# Nanobody variants against ribosomal protein bL21

The starting design was a 117-residue nanobody (VHH) modelled against several strands and an adjoining loop of large ribosomal subunit protein bL21 from Acidobacteriota. All structures and binding outcomes here were computed, and none was measured.

Target sequence: MTDYAIVQHGGKQYRVSPGDELNVERTERDLKAGDPLTFDHVMLISQGDDLRVGMPVVEGALVKTQVVNAHRGEKIIVFKKKRRKGYKRTQGHRQDYYRVRVESIEA

Starting design: QLQLVESGGGLVQAGGSMRLSCAASGFSSDYIGGWHRQAPGKQRELVAKIFGRRTDYDDSVKGRFTISRDNTKNTVYLQMNSLKVEDTAVYYCAAQEFVNDRIDMYWGQGTQVTVSS

Predicted complex (target, then binder):
């Protein structure tokens, strides 16, 4: 049975477990590899058979992570295969994120 | 379609009692129910929540308010006793569903509770 939490970070929710690596939106500036990043809007925690839910957050809960790197998302450009709508949408999108490794779910 | 409908608000004298009801439609039986309130000029705050048999209350209302749920009617209640003027607020029913690893929160339209001295 794998412990996990659902966290709100930036405009997105993420399902996280200790040991996971995932990309998260940048809501903080100037973090680098090794720096801590803490999710403090924890919406739900599943630990063993216990399920704790917030309304909207589980009070006092934190998810601690460590930054692995800071990365801009890859941009894929598809020229003139499917007309302008697809081209505009693809070309105008670029994401900034931190790659993080989840260390612990603390409640 | 998911919908929350509050009822039971109104005017009450300090020291009095009032019961709010929140009828939920379209939700699963496992939704997390709750009540928030927003006083004039303040931010909305959690008052009470219920999930299954577990309840939790803001410290300011412990011992005076009781949240409960009737699953056969899909309705969440907030019994408010020993009301104080500072309990005056718009009370919002809230519900959370956890589906497909996402948590979505739904709100009612609010019901005014006014406690007069």
């Amino acid at each position: 049975m794998t412990d996990y939490a659902i966290v709100q970070h930036g405009g997105k929710q993420y399902r996280v477990s200790p040991g996971d690596e995932l990309n998260v939106e940048r809501t903080e500036r100037d973090l680098k590899a090794g720096d801590p990043l803490t999710f403090d809007h924890v919406m739900l925690i599943s630990q063993g058979d216990d399920l704790r839910v917030g309304m909207p957050v589980v009070e006092g809960a934190l998810v601690k992570t460590q930054v692995v790197n800071a990365h801009r998302g890859e941009k894929i450009i598809v020229f003139k295969k499917k007309r302008r709508k697809g081209y505009k949408r693809t070309q105008g999108h670029r994401q900034d994120y931190y790659r993080v490794r989840v260390e612990s779910i603390e409640a | 379609q998911l919908q929350l409908v509050e009822s039971g608000g109104g005017l009450v004298q300090a020291g009095g009692s009032m019961r709010l009801s929140c009828a939920a439609s379209g939700f699963s039986s496992d939704y997390i129910g709750g009540w928030h309130r927003q006083a004039p000029g303040k931010q909305r705050e959690l008052v009470a929540k219920i999930f299954g048999r577990r309840t939790d209350y803001d410290d300011s209302v412990k011992g005076r308010f009781t949240i409960s749920r009737d699953n056969t009617k899909n309705t969440v209640y907030l019994q408010m006793n020993s009301l104080k003027v500072e309990d005056t607020a718009v009370y919002y029913c809230a519900a959370q569903e956890f589906v497909n690893d996402r948590i979505d929160m739904y709100w009612g339209q609010g019901t005014q509770v006014t406690v007069s001295s």

Residues are numbered sequentially along each chain, not by an antibody scheme. Target Met55 lay among binder residues Ile32, His36, Leu46, Lys49, Gln96 and Met105, with His36 hydrogen-bonded to its backbone. CDR2 met target Asp50, Leu51 and Val53, while CDR3 covered target Tyr4, Ile6, Met43, Leu44 and Pro56 and reached Gln13 and Arg15. Each trial was compared with the parent sequence, meaning the best design up to that point.

Trial 1. I103Y replaced a CDR3 isoleucine that rested on target Ile6, Met43 and Leu44 and made a backbone hydrogen bond to Gln13. With this substitution, predicted affinity fell. The variant could not be placed confidently on the target, so the contacts offered no explanation.

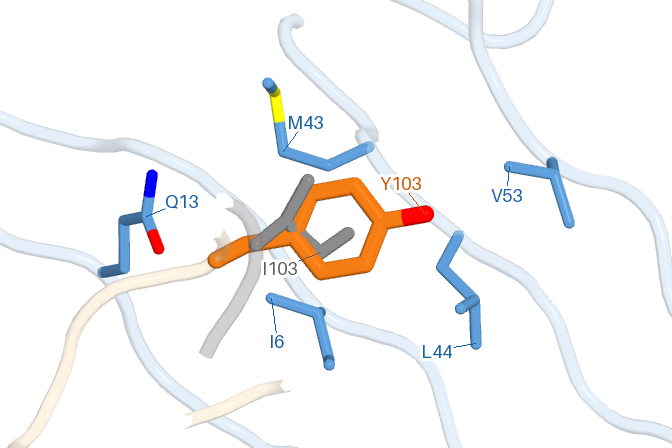
I103Y beside target Ile6, Gln13, Met43 and Leu44, with the old side chain gray, the new one orange and target residues blue. Throughout, dashed lines are the polar contacts of just the one model drawn; some don't hold up in repeat predictions, and the text doesn't count them.

Trial 2. K49F changed a CDR2 lysine that hydrogen-bonded to the backbone of target Val53 and lay against Met55. The variant was predicted to be affinity-lowering. No reliable complex emerged, though phenylalanine's bulk or its inability to donate that bond may have mattered.

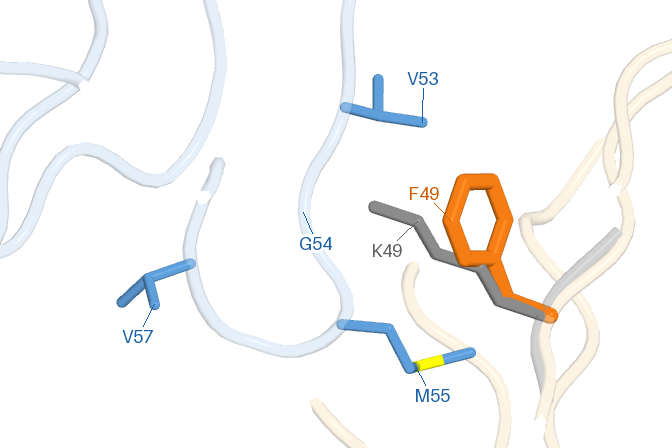
K49F, laid onto the parent's pose, near target Val53, Gly54 and Met55.

Trial 3. R102E reversed the charge of a CDR3 residue that only grazed target Gln13. After the substitution, computed affinity was lower. The binding geometry was uncertain, and so faint an original contact did not explain the loss.

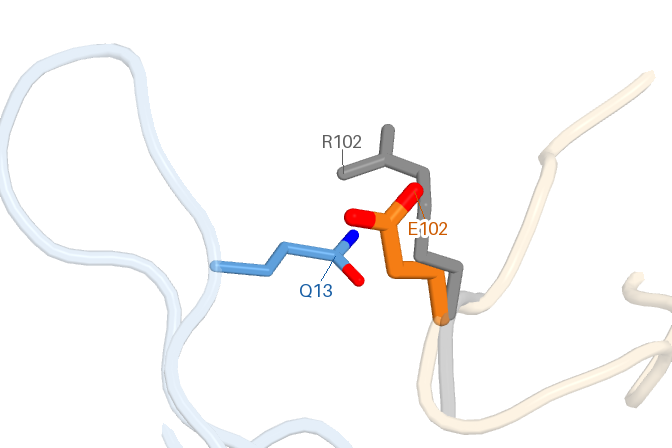
R102E, laid onto the parent's pose, beside target Gln13.

Trial 4. A95W put tryptophan in place of a CDR3 alanine in marginal contact with target Met55. With A95W, modelled affinity dropped. There was no dependable structure to inspect, but the large ring may have crowded the residues around Met55.

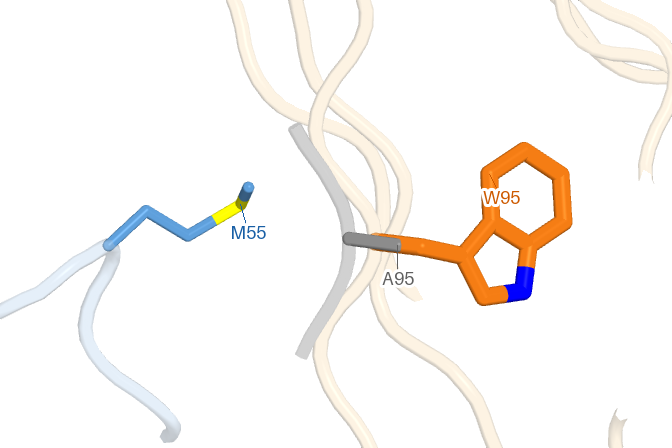
A95W next to target Met55.

Trial 5. F98L changed the CDR3 phenylalanine that sat on target Tyr4, Ile6 and Leu44. The variant was predicted to be roughly affinity-preserving and was not carried forward. Leucine only brushed the same residues, suggesting that close aromatic packing was not essential there.

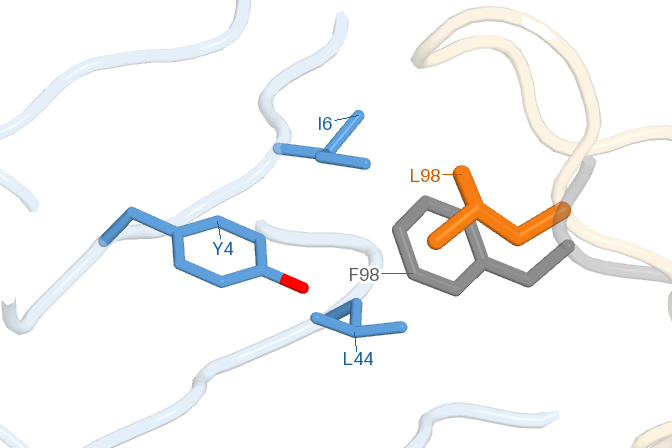
F98L with target Tyr4, Ile6 and Leu44.

Trial 6. G33V/A95L/F98V enlarged binder Gly33 and Ala95, both at the fringe of target Met55, and shortened Phe98 over target Tyr4, Ile6 and Leu44. After these substitutions, expected affinity was lower. The complex could not be modelled with confidence. Crowding at position 95 would fit trial 4, but no single substitution could be blamed.

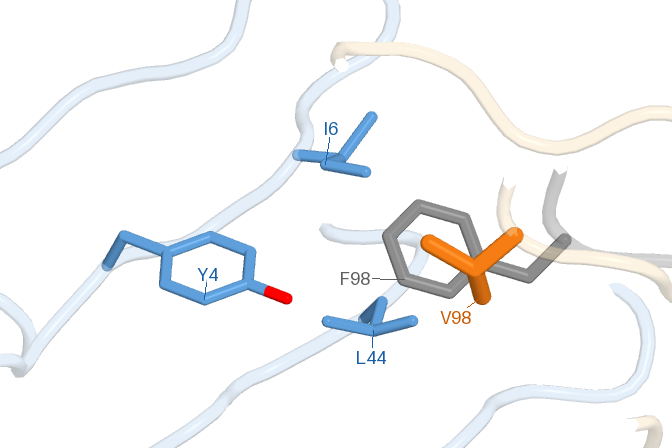
F98V with target Tyr4, Ile6 and Leu44.

Trial 7. R54Y/A94F/F98I replaced binder Arg54, salt-bridged to target Asp50; Ala94, which scarcely reached target Met55; and Phe98, which covered target Tyr4, Ile6 and Leu44. With this combination, predicted affinity fell. No trustworthy placement resulted. Loss of the positive charge and added bulk at position 94 were both plausible causes.

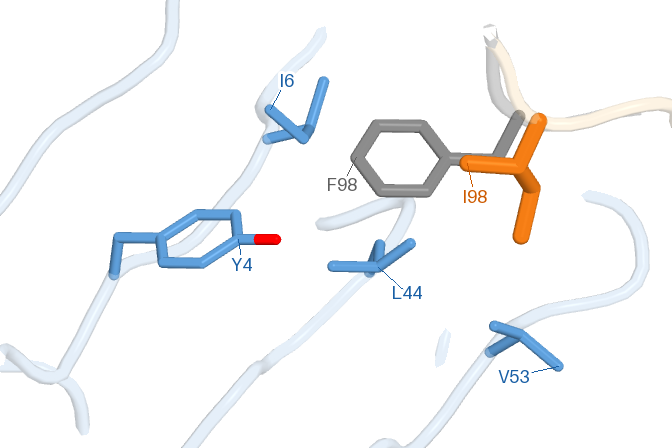
F98I, laid onto the parent's pose, near target Tyr4, Ile6, Leu44 and Val53.

Trial 8. D101T removed the CDR3 aspartate that lay against target Arg15 and formed a salt bridge with it. The variant was computed to be affinity-lowering, and the starting design remained the parent sequence. The variant's position on the target was uncertain, but neutral threonine probably offered little in exchange for the charge pair.

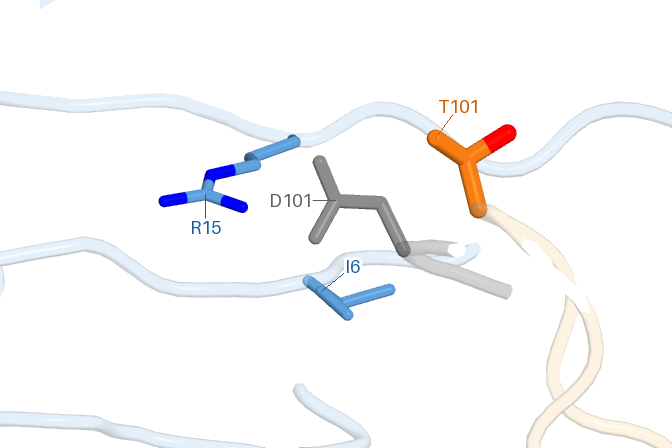
D101T near target Ile6 and Arg15.

Trial 9. I32A trimmed a CDR1 isoleucine that touched target Val53 and Met55. After I32A, predicted affinity was much higher, and the variant became the parent sequence. Ala32 kept only the Val53 contact, while new hydrogen bonds ran from binder Lys49 to the backbone of target Gly54 and from binder Gln96 to that of target Met43. The smaller side chain probably let the surfaces settle closer together.

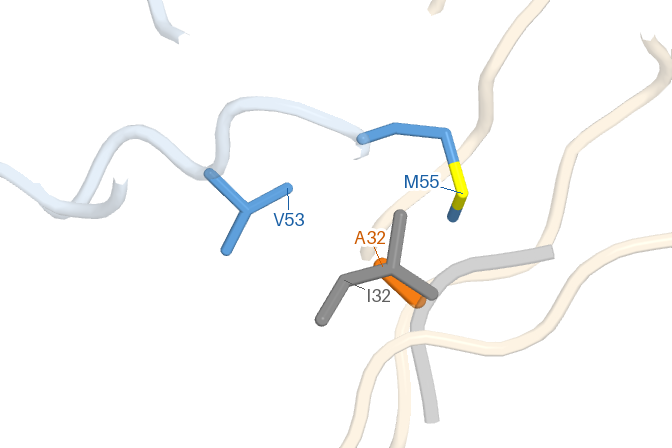
I32A beside target Val53 and Met55.

Trial 10. D101I placed isoleucine where binder Asp101 paired with target Arg15. With D101I, modelled affinity fell sharply. Ile101 only skimmed target Ile6 and Gln13, binder Gln96 lost its bond to target Met43, and binder Phe98 traded target Ile6 for Val53. The salt bridge seemed to have gone without compensation, with neighbouring CDR3 contacts disturbed as well.

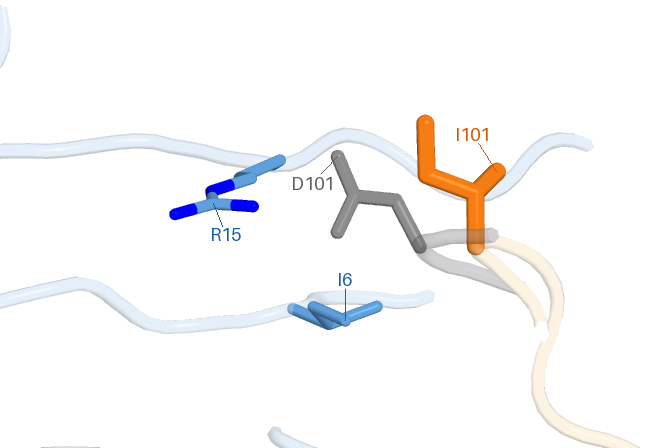
D101I near target Ile6 and Arg15.

Trial 11. D101F exchanged the same aspartate, the partner of target Arg15, for phenylalanine. The variant was predicted to leave affinity about unchanged and was not kept. The ring lay against target Tyr4, Ile6 and Arg15, and this broader packing probably made up for the salt bridge.

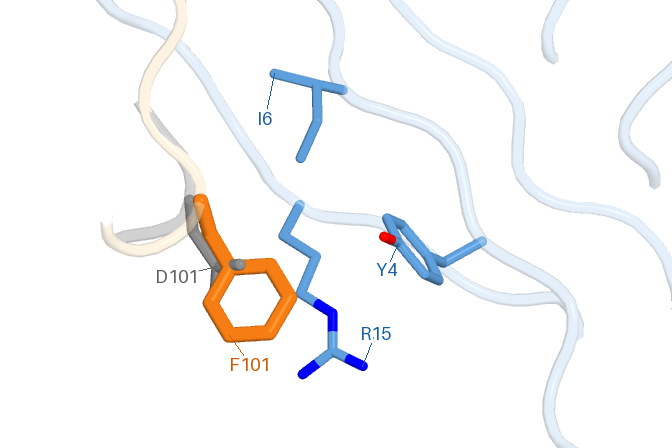
D101F with target Tyr4, Ile6 and Arg15.

Trial 12. D101Y replaced binder Asp101, and its salt bridge to target Arg15, with tyrosine. After D101Y, computed affinity was about the same, so the parent sequence kept aspartate. Tyr101 also contacted target Tyr4, Ile6 and Arg15. A flat ring can lie along an arginine side chain, which may explain why aromatics were tolerated where the shorter, branched threonine and isoleucine were not.

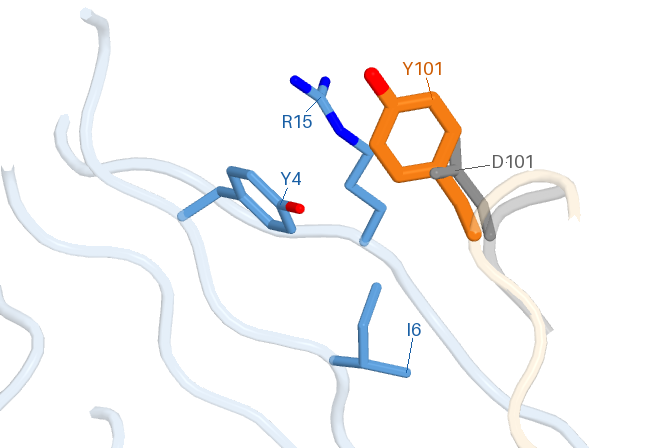
D101Y with target Tyr4, Ile6 and Arg15.

Trial 13. F51M/R54W altered CDR2, where Phe51 rested on target Leu51 and Val53, and Arg54 paired with target Asp50 while close to the like-charged target Arg52. With both substitutions, expected affinity declined. Met51 kept the same partners, but Trp54 made only glancing contact with target Asp50 and Leu51. The lost salt bridge was the likelier cause, although neither substitution was tested alone.

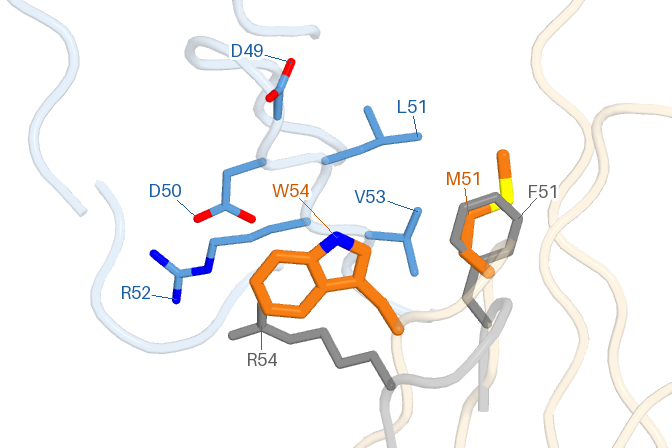
F51M/R54W with target Asp50, Leu51, Arg52 and Val53.

Trial 14. Q96A/I103F altered CDR3. Gln96 had touched target Met55 and hydrogen-bonded to the backbones of Met43 and Met55, while the Ile103 side chain had met target Ile6, Met43 and Leu44. The variant was predicted to be affinity-enhancing and became the parent sequence. Ala96 still touched Met55, and Phe103 kept the backbone bond to target Gln13 while lying against Met43, Gly54 and Pro56. The hydrogen bonds from binder Gln96 and Lys49 were lost. Shrinking one side chain may have made room for the other, with better fit outweighing those bonds.

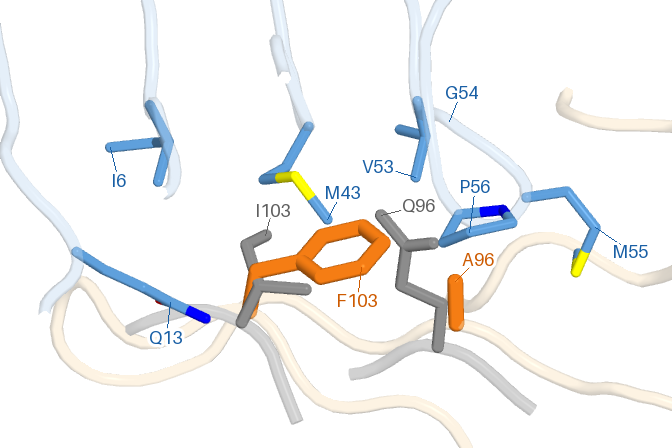
Q96A/I103F among target Gln13, Met43, Gly54, Met55 and Pro56.

Trial 15. F51W/M105Q enlarged binder Phe51, over target Leu51 and Val53, and put a polar residue in place of binder Met105, which lay on target Met55 and Pro56. After these substitutions, modelled affinity was much lower. Trp51 touched target Val53 and hydrogen-bonded to the Leu51 backbone, while Gln105 touched target Pro56 and bonded to the Gly54 and Pro56 backbones. Binder Lys49 and Phe103 also gained contacts, but neither Leu46 nor residue 105 now packed against target Met55. The new bonds may not have repaid that lost nonpolar cover, though the substitutions' effects could not be separated.

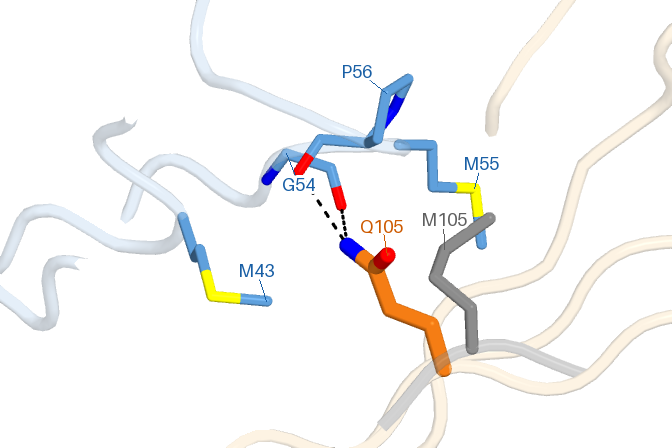
M105Q near target Met43, Gly54, Met55 and Pro56.

Trial 16. G52R/R54K/F103Y changed binder Gly52, which had no consistent contact; Arg54, which paired with target Asp50 but pressed against target Arg52; and Phe103, which lay on target Met43, Gly54 and Pro56. With this set, predicted affinity rose, and all three entered the parent sequence. The binder's new Arg52 only grazed target Leu51, and Lys54 kept the salt bridge without the close like-charge contact. Tyr103 retained its partners, added target Val53 and hydrogen-bonded to the Gly54 and Pro56 backbones, while binder Ala96 lost its packing against target Met55. Reduced repulsion and the new bonds may both have helped, but neither was isolated. Tyrosine had fared worse in trial 1, so its fit probably depended on other substitutions, perhaps the alanines at 32 and 96.

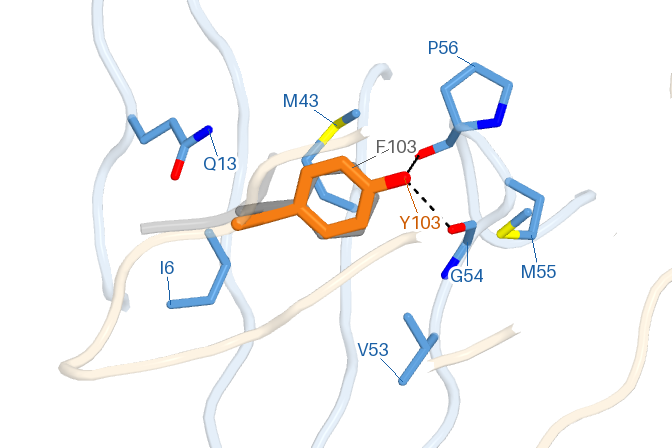
F103Y among target Gln13, Met43, Val53, Gly54 and Pro56.

Trial 17. F98I replaced the binder ring covering target Tyr4, Ile6 and Leu44. The variant was computed to be roughly affinity-preserving and was not adopted. Ile98 contacted target Leu44 and Val53, binder Lys49 regained its bond to the Val53 backbone, and binder Tyr103 lost its Val53 contact. These shifts apparently balanced out.

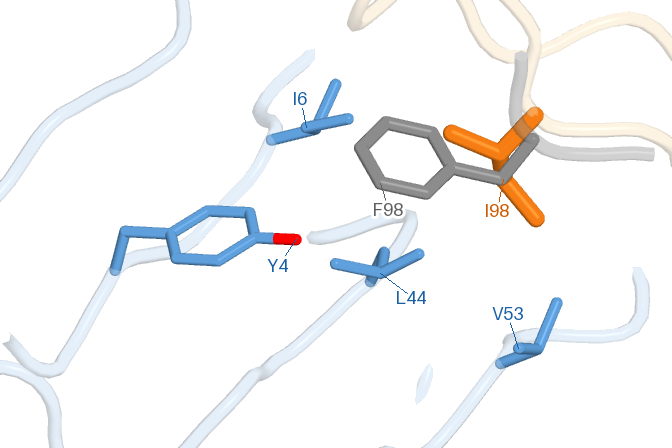
F98I with target Tyr4, Ile6, Leu44 and Val53.

The best design overall came from trial 16. It carried I32A/G52R/R54K/Q96A/I103Y relative to the start, was predicted to bind far better, and had a confidently modelled interface.

Final design: QLQLVESGGGLVQAGGSMRLSCAASGFSSDYAGGWHRQAPGKQRELVAKIFRRKTDYDDSVKGRFTISRDNTKNTVYLQMNSLKVEDTAVYYCAAAEFVNDRYDMYWGQGTQVTVSS

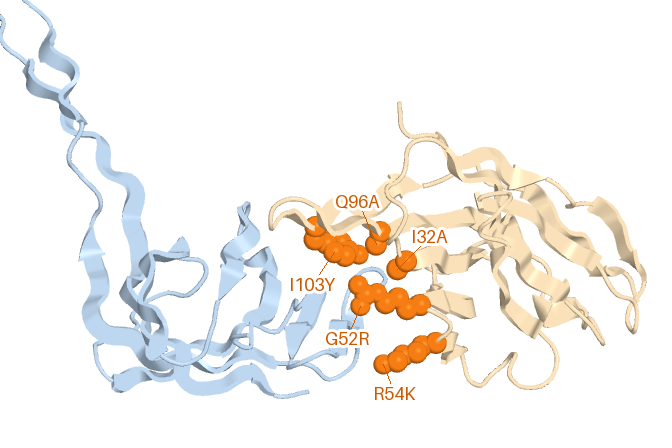
The whole final complex, with the target pale blue, the binder pale orange and side chains that differ from the start as orange spheres.

The predictions favored a binder that surrounded target Met55 with His36, Leu46, Lys49 and Met105, and covered target Leu51 and Val53 with a nonpolar side chain such as Phe51. A small residue at binder position 32 gave the clearest single gain. An aromatic at 103, particularly a tyrosine able to bond to the target's loop backbone, was favored in designs that also had alanine at 32 and 96. Position 98 was more forgiving, accepting phenylalanine, leucine or isoleucine.

Among the charged contacts, the predictions favored a positive residue at binder position 54 facing target Asp50, and either aspartate or an aromatic ring at 101 facing target Arg15. They argued against threonine or isoleucine at 101, phenylalanine at 49, tryptophan at 95 and glutamate at 102. Less directly, the combined substitutions warned against adding bulk around target Met55 or trading its nonpolar cover for hydrogen bonds.